# Nanobody mutations against a bacterial manganese transport regulator

The target was a bacterial manganese transport regulator: MRSRNQEDYLRAIYCLYEEKKTGVKSSDISKYLEVSRASVSEMLKKLSGKQLVICEPYSLVILTKKGYDESLELTYKHRIIEVFLEDVLKCPDDTIHEEAHALEHAFSLDAVKRLEKLLKNPVICPDGKHIPKFK

The starting nanobody, numbered sequentially along its chain, was: DVQLVESGGGLVQAGGSLRLSCAASGFTFSDYIMYWGRQAPGKGREWVSFITPDSSLTAYASSVKGRFTISRDNAKNTLYLQMNNLKPEDTALYYCAKEQAGSNGATASWGQGTQVTVSS

All structures and binding outcomes described here were computed, and none was measured.

## CDR3 and the target's strands

The first variant, Q100→R in the binder's CDR3, scored far below the starting sequence, which remained the working design. Q100 had only grazed target E56 and I62. Arginine might have been expected to pair with the glutamate, but the variant could not be placed reliably on the target, and the faint original contacts did not explain so large a loss.

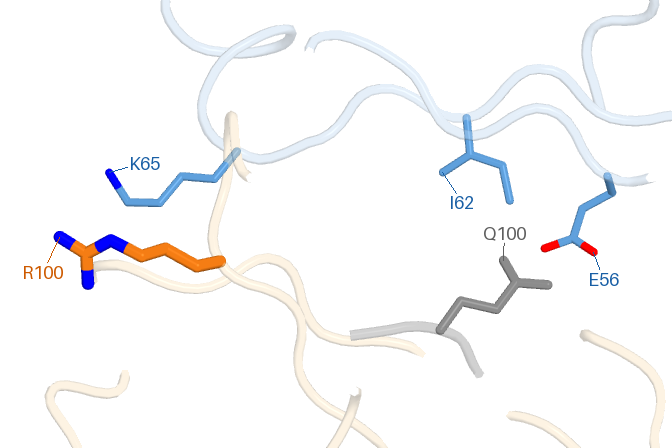
Q100→R laid onto the earlier pose, with the old side chain in gray, the new one in orange, and target E56, I62 and K65 in blue. In every panel, a dashed line is a polar contact in that particular model; some don't hold up in repeat predictions, and the text doesn't count them.

## CDR2 and the target's helices

With D54→Y + L57→F + T58→S, the modelled interface deteriorated sharply, and no dependable binding geometry emerged. Binder D54 had hydrogen-bonded to target Y68, while binder L57 had nestled among target Y14, Y17, E18 and Y68. Binder T58 had made only glancing contacts. Two new aromatic rings may have crowded this helical surface, although no single mutation could be blamed.

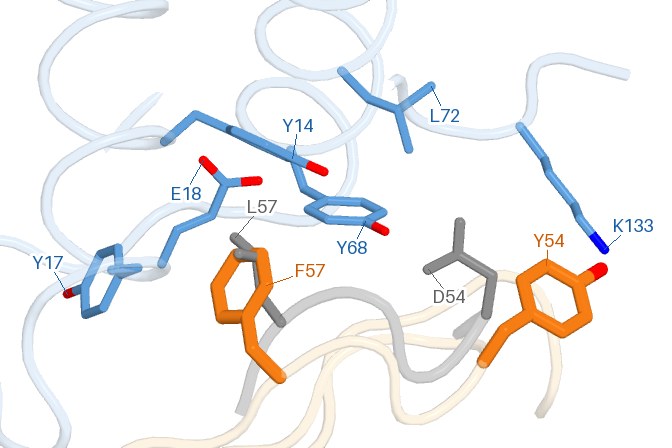
L57→F and D54→Y beside target Y14, Y17, E18 and Y68.

T52→I gave a poorer predicted binder. Binder T52 had rested against target Y68, and with isoleucine the nanobody's position became uncertain. Both side chains branch at the β-carbon, but isoleucine is larger and has no hydroxyl, so either the small size or the polarity of threonine probably mattered.

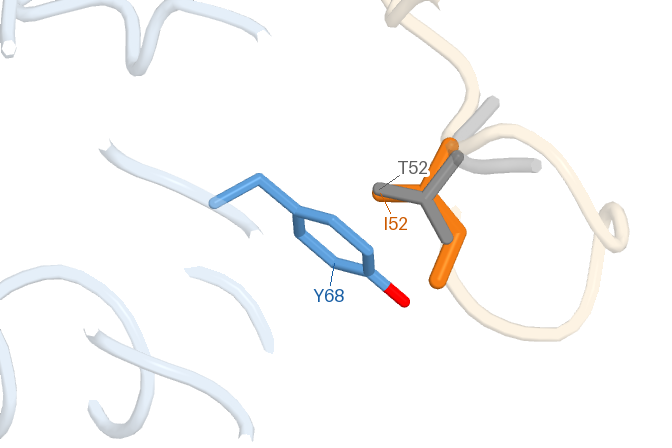
T52→I next to target Y68.

## CDR1 and target I62

D31→W + Y35→W, both in CDR1, scored far below the working design. Binder D31 had only brushed target K65, whereas binder Y35 had lain against I62 on a target strand. The variant had no trustworthy placement. A bulky indole may have fitted badly in the tyrosine's space, but its effect was not separated from that of the other tryptophan.

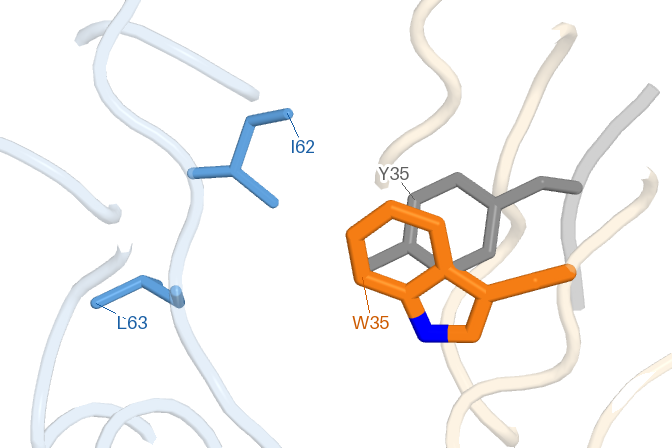
Y35→W with target I62 and L63.

## The CDR2 and CDR3 margins

The modelled interface improved with S56→G + A101→L + N104→D, and this variant became the working design. In CDR2, glycine gave up the serine's hydrogen bond to target Y68 and kept only a faint contact. In CDR3, L101 lightly touched target I54 as well as E56, which alanine had already grazed, and binder position 104 had no persistent contact before or after. These contacts did not account for the gain, though they showed that the serine's hydrogen bond was dispensable in this combination.

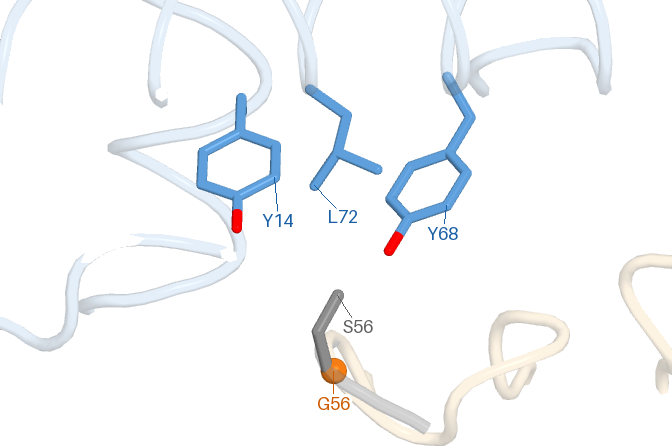
S56→G near target Y14, Y68 and L72.

A108→L produced a much better predicted binder and was carried forward. Alanine at this CDR3 position had made no lasting contact, whereas leucine packed against target I54, a natural pairing of two branched hydrocarbon side chains. CDR1 gained contacts too: binder D31 met target K65, binder I33 met target L63, and binder Y35 hydrogen-bonded to the backbone of that same L63. Because the mutation came alone, the credit belonged to it. The new hydrophobic contact plausibly helped to seat the neighbouring loops.

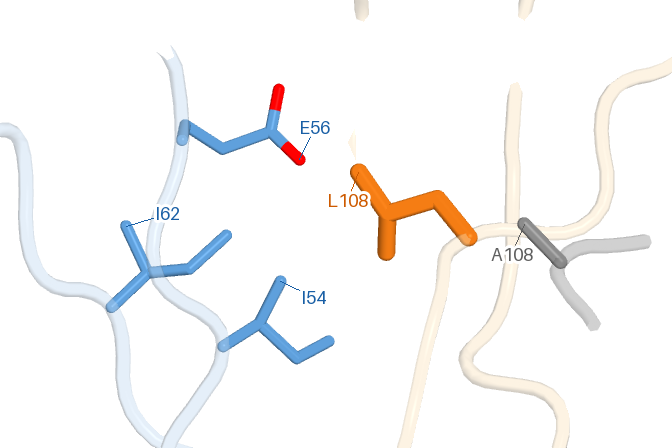
A108→L with target I54, E56 and I62, the old binder laid onto the new pose.

## The loops at target Q51, I54 and Y68

L101→D + A106→V scored below the working design. In that design, binder L101 lay against target Q51 and binder A106 against target I54. Aspartate lost the Q51 contact, and valine leaned on Q51 in place of I54. A backbone hydrogen bond to Q51 also passed from binder G102 to S103. The rearranged CDR3 apparently did not make up for the packing it had surrendered.

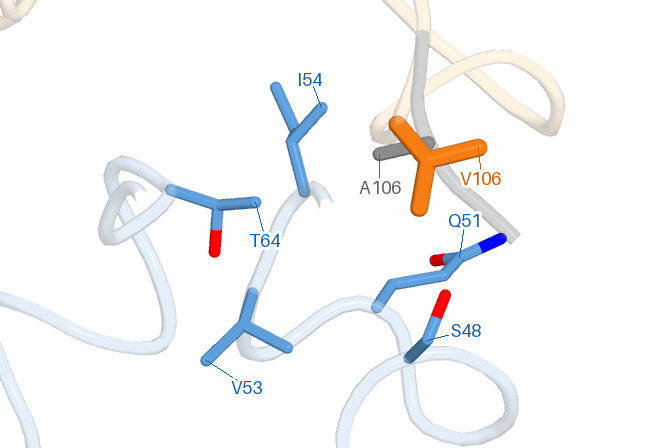
A106→V among target S48, Q51, V53 and I54.

D54→N + A106→V + L108→A made a much poorer predicted binder. Binder N54 kept the hydrogen bond to target Y68 but lost the aspartate's packing against it. Target I54 was left with only a light touch from binder V106 and nothing steady from A108. Binder D31, I33 and L101 also lost their packing on target K65, L63 and Q51, respectively. Undoing the earlier leucine gain was a likely contributor, though the other mutations may have added to the loss.

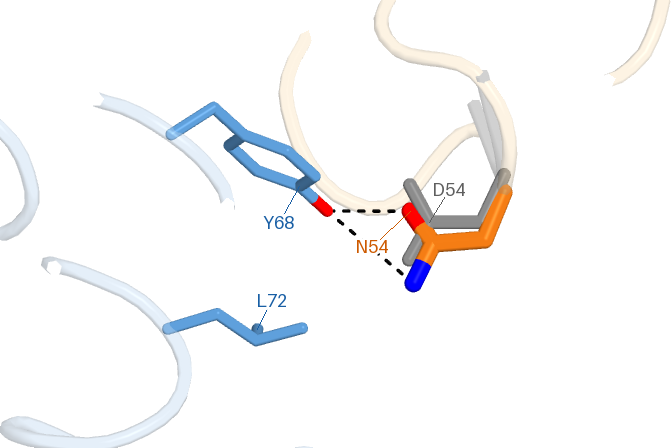
D54→N beside target Y68 and L72.

After P53→L in CDR2, the modelled interface deteriorated. Proline and leucine both sat against target Y68, so the contacts offered no explanation. Proline restricts the backbone, and it may have helped to hold this turn in a suitable shape.

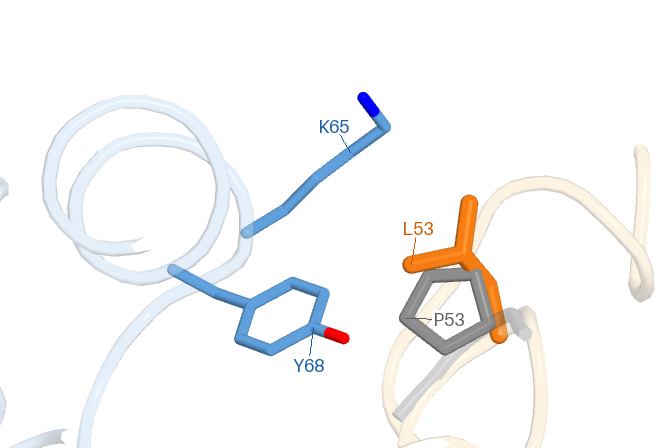
P53→L with target K65 and Y68.

## The surface around target Y17 and I62

The variant L57→E + L101→M + T107→R scored far below the working design and had no reliable docked arrangement. Binder L57 had been surrounded by target Y14, Y17, Y68 and E18, so glutamate would have put a negative charge among aromatic rings and next to another acid. That was a plausible cause, but the CDR3 mutations could also have mattered: L101 had packed against target Q51, and T107 had skimmed target I54.

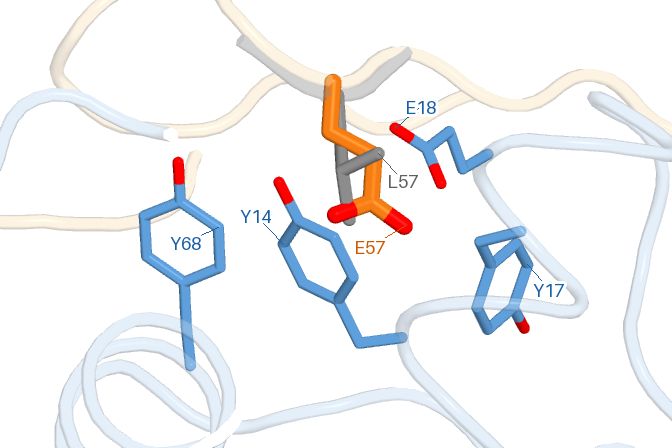
L57→E laid onto the earlier pose, among target Y14, Y17, E18 and Y68.

Y35→S + F50→L caused the modelled interface to deteriorate severely. Binder Y35 had combined packing on target I62 with a hydrogen bond to the backbone of target L63, and binder F50 had spanned target Y17 and I62. Without these rings, the binding mode was unresolved. Serine retains a hydroxyl and leucine remains hydrophobic, but they probably lacked the reach and broad surface of the aromatics.

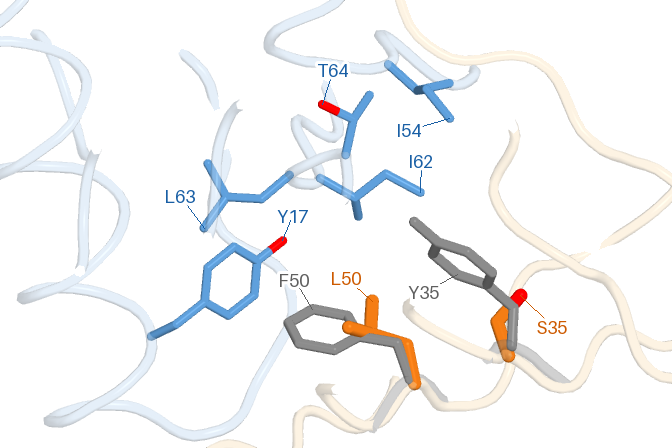
F50→L and Y35→S laid onto the earlier pose, with target Y17, I62 and L63.

## The target's loops at K21 and Q51

Y32→S + T58→W scored above the working design and replaced it. Binder position 32 had no stable target contact with either side chain. In CDR2, T58 had only grazed target Y17 and K21, whereas W58 packed against K21. An indole offers a broad face to a lysine's long side chain, which made tryptophan the likelier source of the gain, although it was not tested alone. Elsewhere, binder P53 gained packing on target K65, while binder D31 and I33 lost theirs on target K65 and L63.

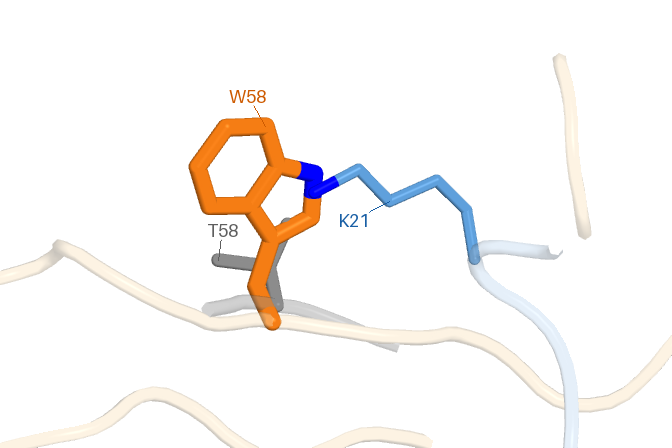
T58→W beside target K21.

L101→P left the modelled interface about as good as before, and the working design kept its leucine. Proline made only marginal contact with target Q51, and the backbone hydrogen bond from binder G102 to Q51 disappeared. Either these contacts contributed little, or the stiffer loop compensated for their loss.

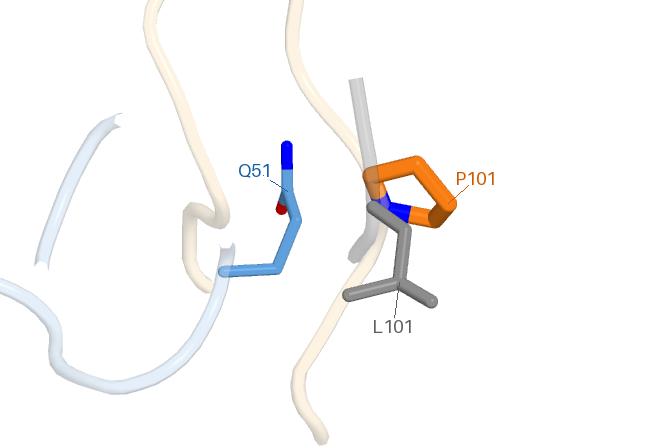
L101→P next to target Q51.

A poorer predicted binder resulted from S32→Y + L101→D + A106→V. The restored binder Y32 made no steady contact, D101 lost touch with target Q51, and binder G102 again lost its hydrogen bond. This time binder V106 reached both target Q51 and I54, so lost I54 packing could not explain both setbacks involving this CDR3 pair. Since proline had been tolerated despite weaker Q51 contacts, the aspartate's charge or the valine's bulk seemed more likely causes, with the reversion at position 32 also a possibility.

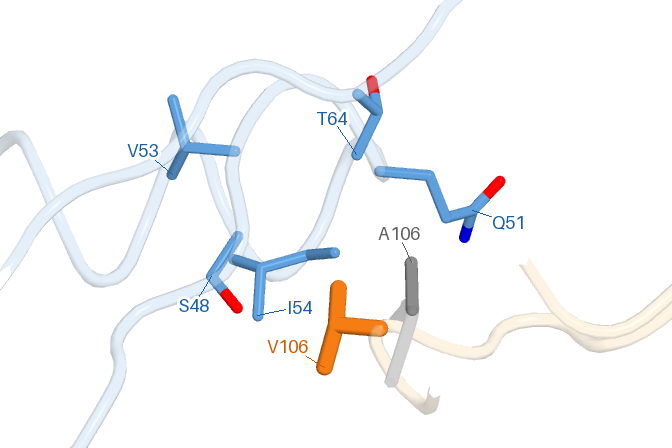
A106→V with target Q51, V53, I54 and T64.

## Contacts across the target's strands and helices

Y35→E + F50→L + W58→Y scored far below the working design, and the complex could not be modelled with confidence. The mutations removed the binder's Y35 ring from target I62 and L63, took its F50 ring away from target Y17, and shrank the ring facing target K21. The result again suggested a need for aromatics at binder positions 35 and 50, without showing which mattered more.

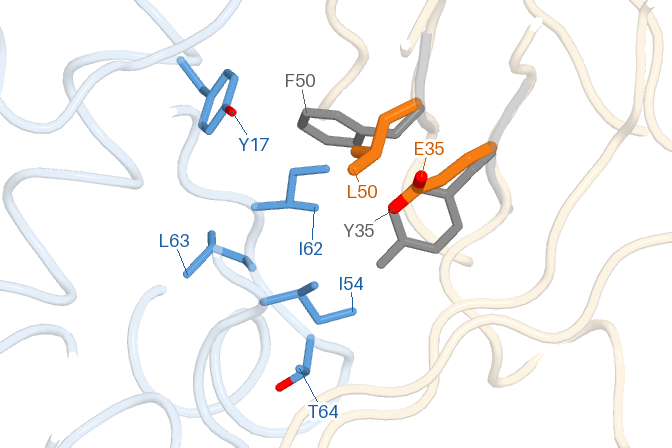
Y35→E and F50→L laid onto the earlier pose, near target Y17, I62 and L63.

The modelled interface deteriorated greatly with D54→Y + A59→K + G105→Q, leaving no credible placement. Binder D54 had both packed against and hydrogen-bonded to target Y68. Binder A59 had been tucked against target Y17, K21 and T22, where a long, positive lysine might have met crowding and repulsion. Binder G105 had merely brushed target S48 and Q51. Both variants containing D54→Y fared very badly, but neither isolated it.

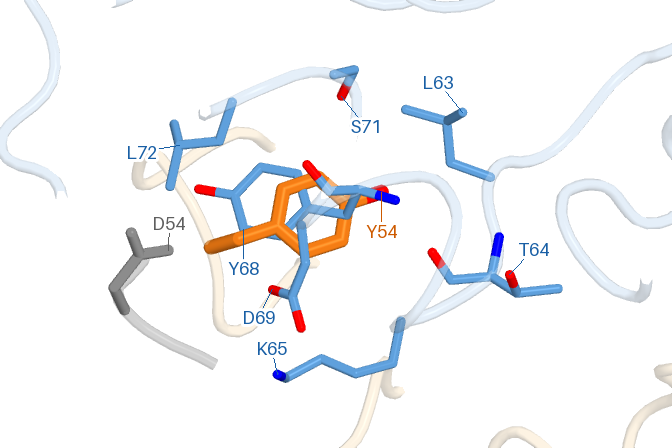
D54→Y laid onto the earlier pose, beside target K65, Y68, D69 and L72.

D31→F + L57→I + G105→Q was a poorer predicted binder than the working design. Binder F31 stayed in faint contact with target K65, as did binder Q105 with target S48 and Q51. The clearest difference lay at binder position 57, where isoleucine kept target Y14, E18 and Y68 but lost Y17. Moving the branch closer to the backbone may have spoiled the fit, suggesting that shape mattered here as well as hydrophobicity.

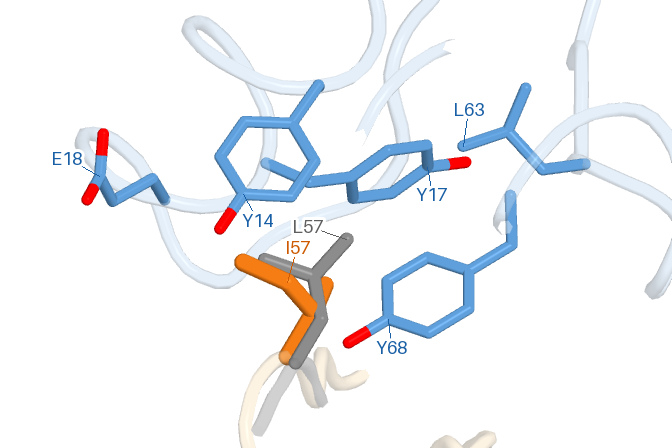
L57→I among target Y14, Y17, E18 and Y68.

The single reversion L108→A scored below the working design. Alanine no longer reached target I54, and binder Y35 lost its hydrogen bond to the backbone of target L63. Both contacts had appeared when leucine was introduced, supporting the inference that this CDR3 residue also helped to position CDR1 on the target.

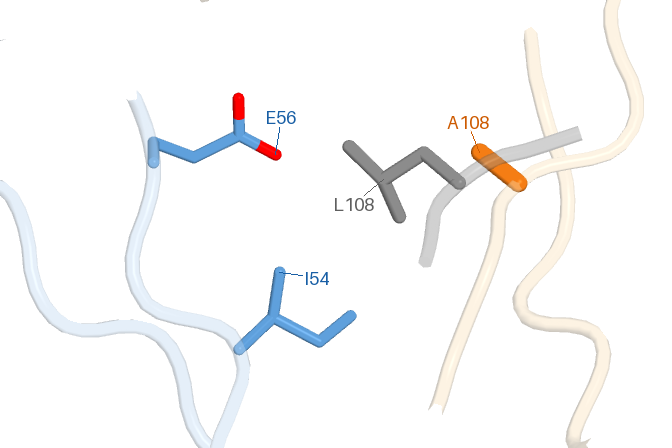
L108→A with target I54 and E56.

## The interface as a whole

The best design carried Y32→S + S56→G + T58→W + A101→L + N104→D + A108→L. It scored far above the starting nanobody, and its interface was predicted with confidence.

Its sequence was: DVQLVESGGGLVQAGGSLRLSCAASGFTFSDSIMYWGRQAPGKGREWVSFITPDSGLWAYASSVKGRFTISRDNAKNTLYLQMNNLKPEDTALYYCAKEQLGSDGATLSWGQGTQVTVSS

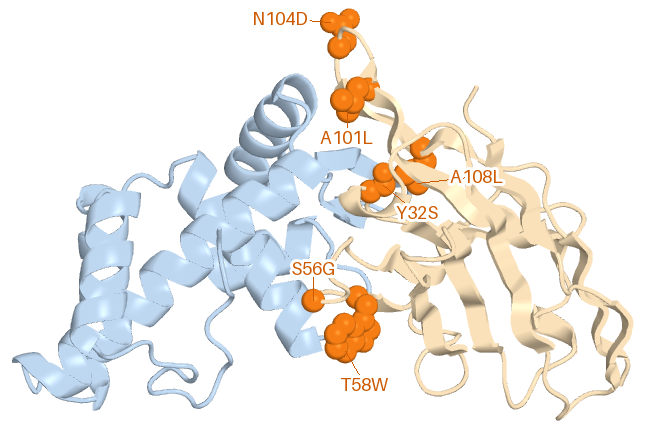
The whole final complex, with the target in pale blue, the binder in pale orange, and the side chains that differ from the start as orange spheres.

Along the target's strands, the predictions favored hydrophobic side chains with enough reach. The firmest evidence was for binder L108 against target I54, which the small binder A106 also touched. Binder Y35 covered target I62 and hydrogen-bonded to the backbone of target L63.

On the target's helices, the predictions favored keeping binder T52, P53 and the hydrogen-bonding D54 around target Y68, an aromatic F50 against target Y17, and leucine at binder position 57 among the tyrosines. Near target K21, the preferred binder had a large aromatic at 58 and a small residue at 59, though both were tested only in combinations. Binder I33, W47, Y60, K65 and E99 also made contacts but were never varied.

The changes to avoid, according to the predictions, were shortening binder L108, isoleucine at 52, leucine at 53 and arginine at 100. Combinations were also disfavored when they removed the rings at binder positions 35 and 50, replaced L57, put bulk at 54 or 59, or paired aspartate at 101 with valine at 106.